Side chains at the interface of a minibinder and a GGDEF domain

A phenylalanine on a strand of the target, flanked by other hydrophobic residues and bordered by charged ones, marks the site studied here. The target is a GGDEF domain-containing protein from Coxiella, and the binder is an 82-residue miniprotein. All structures and changes in binding described here are computed, not measured.

Target sequence: MSVFLLDLNNFKAVNDNYGHRAGDQLLKKTTHRITSSARKRDLFFRIEGDEFLYLAFHDDASSIKEAEQSLLKKLESILRELEPKTGHFSIGYQTGPIKDIKMLISKADEAMYIDKQRSKSIY

Starting binder: MRRHRSRREERRRRRRLDTIVDIAEILEDPDLTPDEKDEKLFEKAKKAKELGVPLYGNVESIPSSKGEPRKKLLAFLKKNFQ

Backbone model:
């Protein structure tokens, strides 16, 4: 399986600048775009207001890396489409056995933090 | 940063993640029948509502028993998360 953690880095700023209704609409649009493109077996959750968890289940071990990277590119494309309103986003991900899902989430969380720091360095 | 959350927010986030983990493990358990999965998912959906975890659309697409456990689960999700 693959675990993707997503963070809408500037969600607070959207609320502060455009109001909570605008922030709620951004969350609904983000959720809709991701769920409408999700594979039938995949799961998508909101953990906190601006944090999301995407769980991908893979059937073929020989193509897991291709499936992981294809999903990463899809998620990045969706979040970039929304970026003028979200600001910048961060993604962390990890692939491994489902029996290790807690460790995969922990590794994805570390990766998301690193990605968040690199985005700040660029700007 | 991740450490801008309060202790209460961290505990809530952890409980939400644990519930999501439970849902994923139920769905992927090869030893559970579709009815057993739907019964266990109903219990986790009640916990998810208590914790304020929005369950987005994918749960409804899961293969089902079409029996009473599935009907209870879908009715609960419609009332509480849609």

Each variant makes one replacement in the binder and is compared with the parent sequence, the best design so far. Only a predicted improvement is carried forward.

Problem. Choose one label for the predicted effect of R12→K: beneficial, detrimental or neutral.

Solution. Neutral. R12, in the binder's first helix, forms a salt bridge with target E48, whereas lysine finds no lasting partner. That bridge appears dispensable.

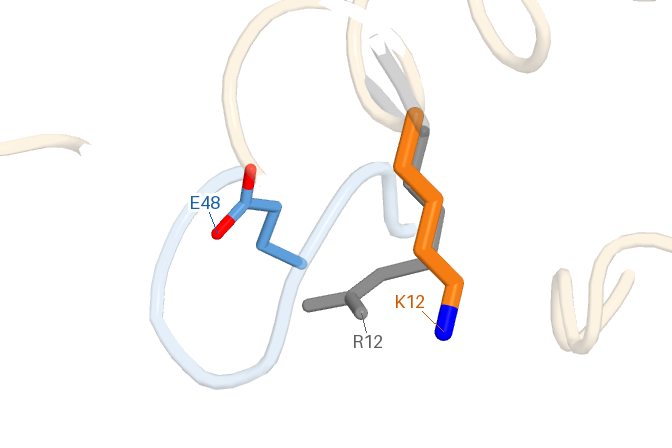
R12→K near target E48, with the old side chain gray, the new one orange and target residues blue. Only one of the repeated predictions is pictured each time, with dashes for its possible hydrogen bonds; the description keeps to bonds found in a majority of the models.

Problem. Would the R16→V variant be expected to bind less well than the parent sequence?

Solution. No, comparable binding is predicted. Valine, in the first helix, keeps arginine's packing against target I47 but loses its hydrogen bond to that residue's backbone and its salt bridge with target E48. Binder E25 also comes to rest against target I101. Nonpolar contact may suffice at position 16.

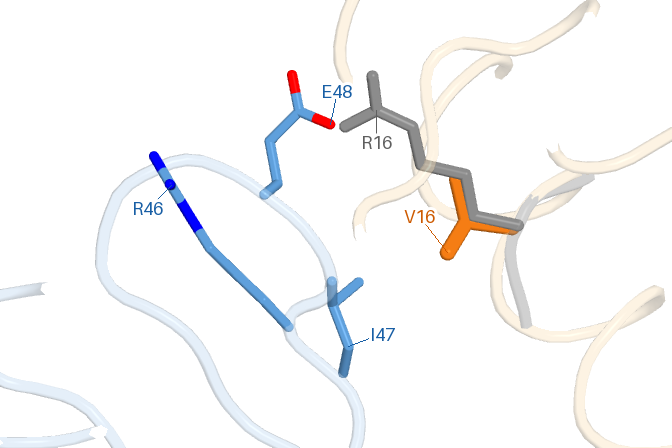
R16→V with target R46, I47 and E48.

Problem. Is the P54→R variant predicted to be worse at binding than the parent sequence?

Solution. No, it is predicted to be better, and it becomes the parent sequence. The loop proline simply lies against target R46. Arginine keeps that contact and adds a backbone-to-backbone hydrogen bond, despite bringing like charges together. Proline lacks an amide hydrogen, so supplying one plausibly explains the gain.

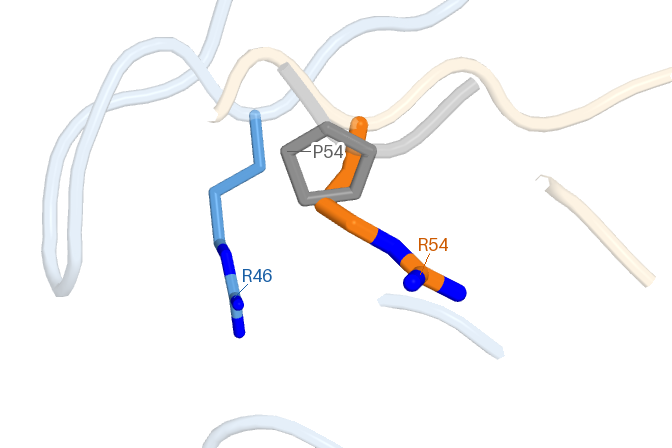
P54→R beside target R46.

Problem. Which label fits the predicted effect of M1→Q: beneficial, detrimental or neutral?

Solution. Neutral. The methionine at the binder's tip only grazes target Q117, and glutamine makes no stable contact, so little is at stake.

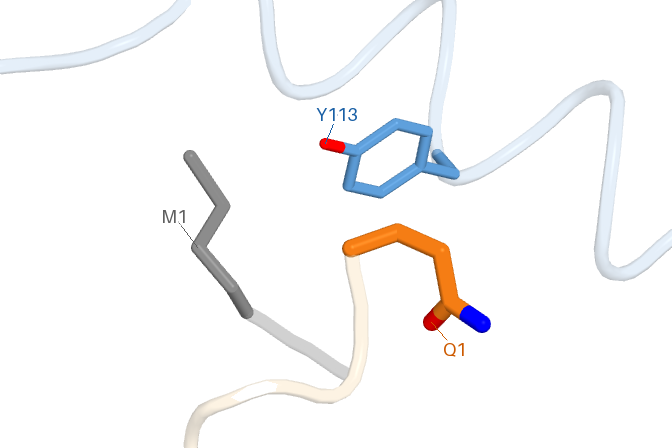
M1→Q near target Y113, with the old binder overlaid on the new pose.

Problem. Would S61→T be expected to give weaker binding than the parent sequence?

Solution. No, similar binding is predicted. In this loop, serine and threonine both touch target K40 and hydrogen-bond to its backbone. The extra methyl group seems to be tolerated without adding anything.

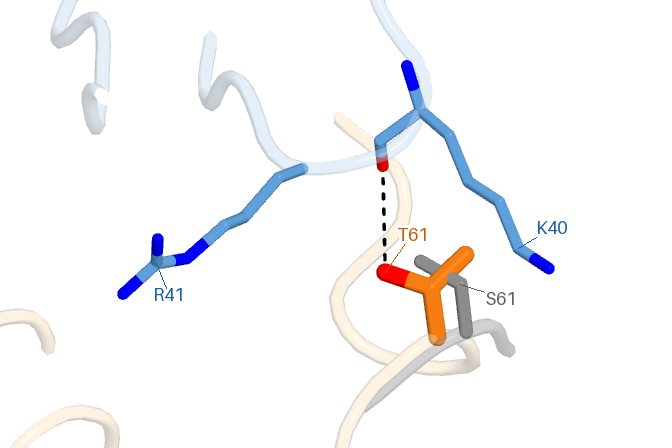
S61→T with target K40 and R41.

Problem. Is the R3→K variant expected to be worse at binding than the parent sequence?

Solution. No, it is expected to be equivalent. In the binder's opening loop, arginine brushes target Y113, while lysine forms salt bridges with target D7 and D50. These bring no evident gain, perhaps because exposed charges interact almost as well with water.

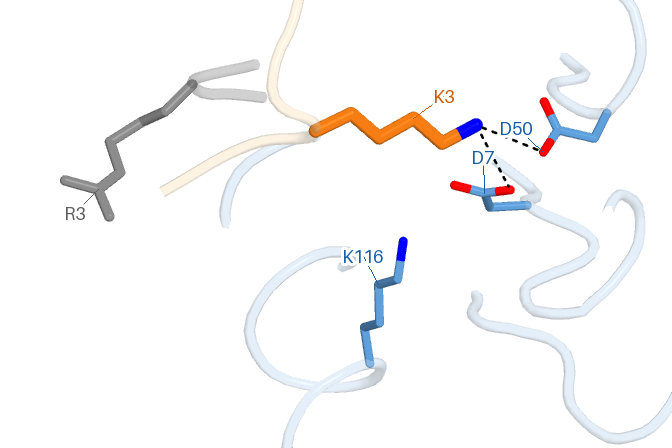
R3→K with target D7, D50 and K116, the old binder overlaid on the new pose.

Problem. Choose one label for the predicted effect of M1→R: beneficial, detrimental or neutral.

Solution. Neutral. Like glutamine, arginine gives up methionine's faint contact with target Q117 and settles on nothing else. The terminus seems to contribute little.

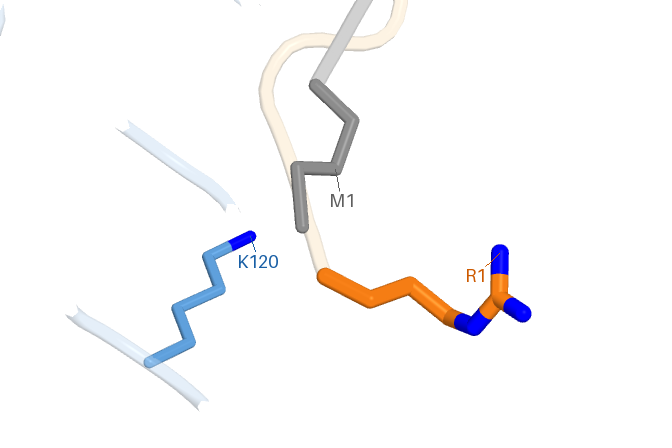
M1→R near target K120, with the old binder overlaid on the new pose.

Problem. Would the L17→F variant be expected to bind less well than the parent sequence?

Solution. No, comparable binding is predicted. From the first helix, leucine meets target I47 and I105, and phenylalanine also reaches target L5 and L53. This hydrophobic patch apparently has room for a ring, but leucine serves as well.

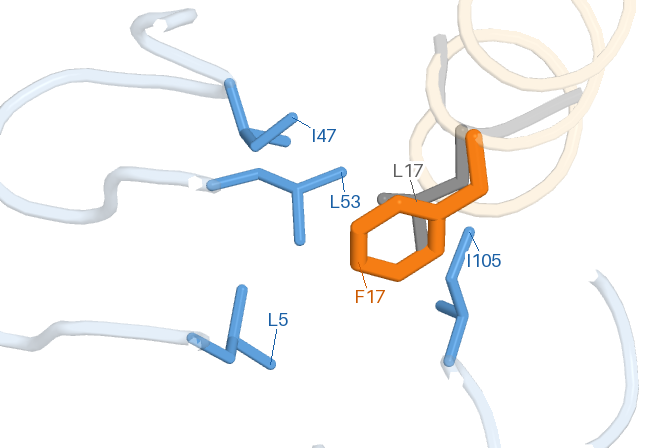
L17→F among target L5, I47, L53 and I105.

Problem. Is the L55→Y variant predicted to be worse at binding than the parent sequence?

Solution. No, it is predicted to be better, and it becomes the parent sequence. The loop leucine rests on target F45, while tyrosine spans both L43 and F45. Broader coverage of this nonpolar strand probably outweighs the loss of binder I23's contact with target F45 and binder S61's hydrogen bond to target K40.

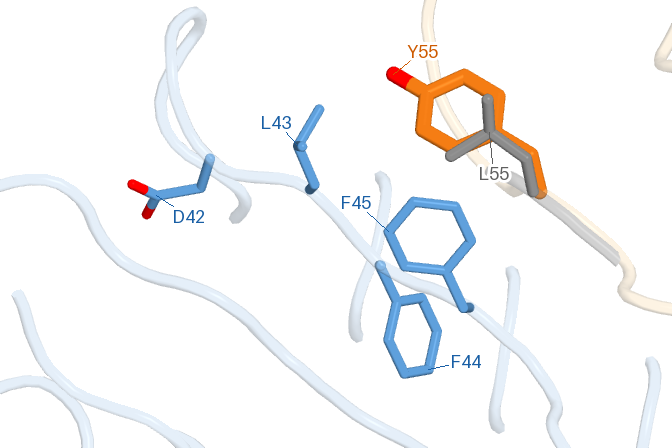
L55→Y with target D42, L43, F44 and F45.

Problem. Which label fits the predicted effect of Y56→Q: beneficial, detrimental or neutral?

Solution. Detrimental. The loop tyrosine lies against target T31, F44, F45 and R46, pairs backbones with F44 and hydrogen-bonds to R46. Glutamine keeps the packing partners and backbone pairing, but trades the R46 bond for bonds to target T31 and T35. Binder I23 regains target F45, while binder E25 leaves target I101. A flexible amide probably fills this space less well than an aromatic ring.

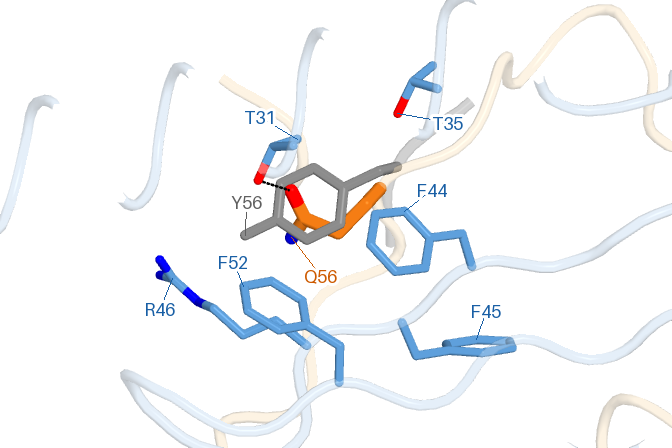
Y56→Q with target T31, T35, F44, F45, R46 and F52.

Problem. Would A45→F be expected to give weaker binding than the parent sequence?

Solution. No, better binding is predicted, and this variant becomes the parent sequence. Alanine, in the binder's second helix, has no lasting target contact, and phenylalanine only skims the target's own F45. However, binder I23 returns to target F45, binder N58 meets target K40, and binder S61 recovers its hydrogen bond to K40. The ring may act indirectly, supporting the binder's helix and loop.

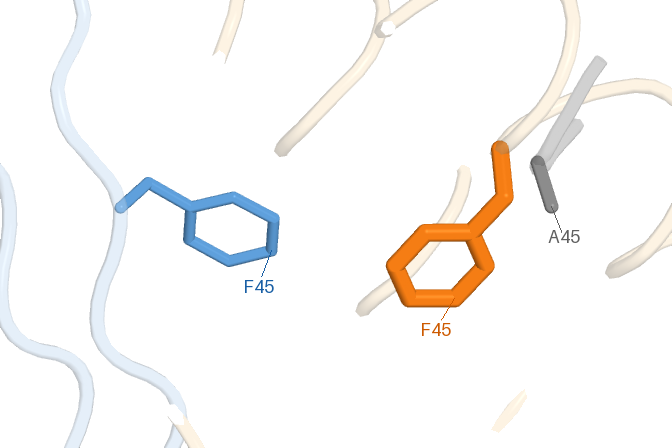
Binder A45→F near target F45.

Problem. Is the R16→M variant expected to be worse at binding than the parent sequence?

Solution. No, it is expected to be equivalent. Methionine keeps arginine's packing against target I47 and loses the hydrogen bond to its backbone. As with valine, nonpolar contact appears sufficient.

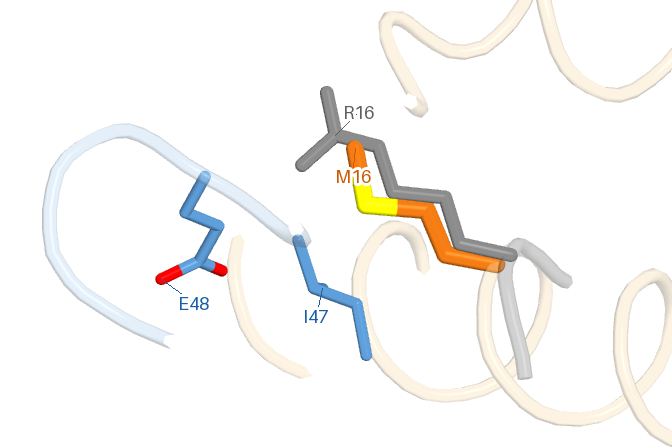
R16→M with target I47 and E48.

Problem. Choose one label for the predicted effect of R54→K: beneficial, detrimental or neutral.

Solution. Neutral. Lysine preserves the packing and backbone pairing with target R46, without arginine's close approach of like charges. This supports the inference that the backbone accounts for the advantage over proline.

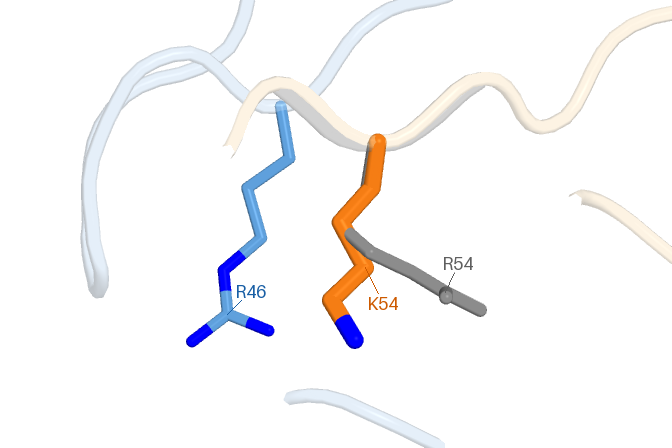
R54→K beside target R46.

Problem. Would the I20→F variant be expected to bind less well than the parent sequence?

Solution. Yes, far weaker binding is predicted. From the first helix, isoleucine fits against target F45 and L53, and phenylalanine touches these plus target I47. The contacts alone do not explain the drop, but the ring may be too bulky for this central position.

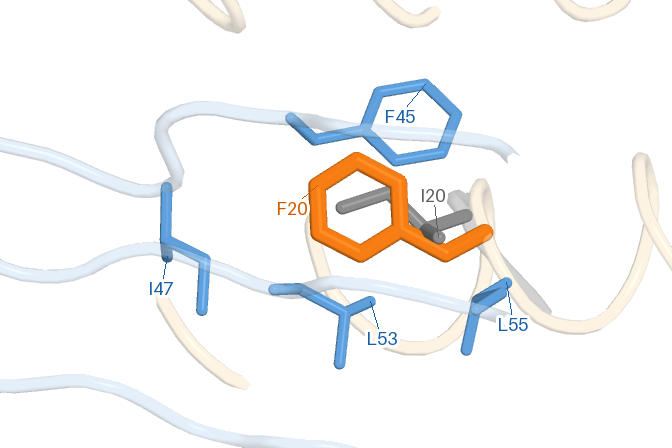
I20→F among target F45, I47, L53 and L55.

Problem. Is the L27→S variant predicted to be worse at binding than the parent sequence?

Solution. No, it is predicted to be equivalent. Leucine, in the first helix, leans on target L43, which serine hardly reaches, and binder N58 loses contact with target K40. Binder Y55 also covers L43 in the parent sequence, which may cushion the loss.

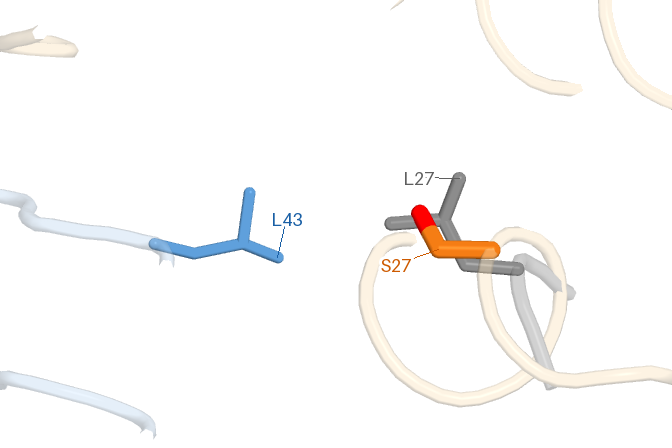
L27→S near target L43.

Problem. Which label fits the predicted effect of binder F45→Y: beneficial, detrimental or neutral?

Solution. Detrimental. Tyrosine makes fuller contact with target F45 than phenylalanine does, yet binder N58 parts from target K40. The hydroxyl may sit poorly in nonpolar surroundings or nudge the loop, though the contacts leave the cause uncertain.

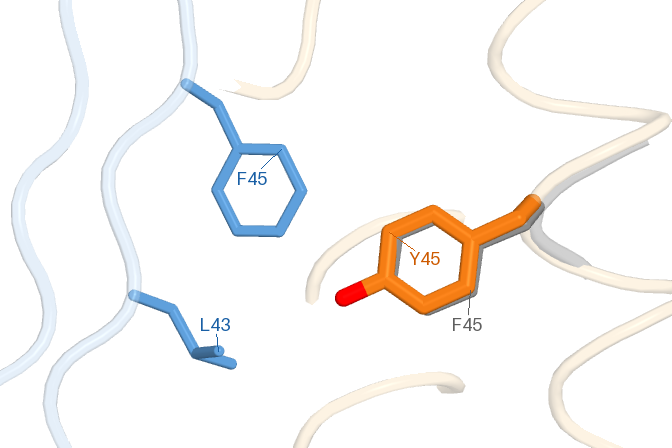
Binder F45→Y with target L43 and F45.

The best design overall carries P54→R, L55→Y and A45→F. It is predicted to bind far better than the starting binder, and its interface is modelled with confidence.

Final binder: MRRHRSRREERRRRRRLDTIVDIAEILEDPDLTPDEKDEKLFEKFKKAKELGVRYYGNVESIPSSKGEPRKKLLAFLKKNFQ

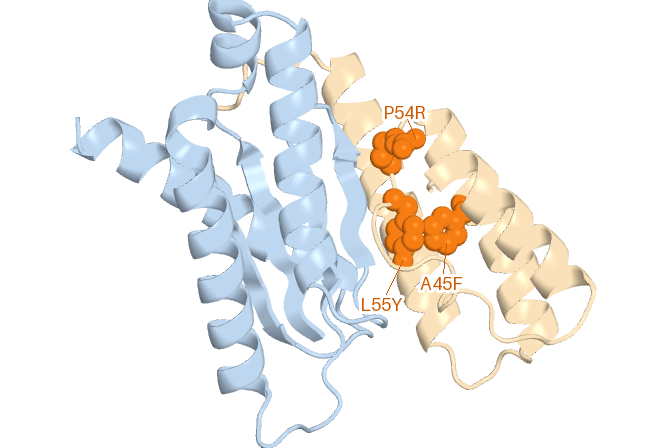
The final complex, with the target pale blue, the binder pale orange and side chains that differ from the start as orange spheres.

The predictions favor a binder that covers the target strand from L43 to I47, centred on F45. In the binder's first helix, they favor isoleucine at 20 and accept leucine or phenylalanine at 17. In its loop, they favor a residue at 54 whose backbone can pair with target R46, such as arginine or lysine, followed by tyrosines at 55 and 56. Phenylalanine is preferred at binder position 45, probably as support.

Binder positions 1, 3, 12, 16, 27 and 61 tolerate the replacements tried, and extra salt bridges or contacts do not by themselves improve predicted binding. The predictions argue against proline at binder position 54, glutamine at 56, alanine or tyrosine at 45 and, most strongly, phenylalanine at 20.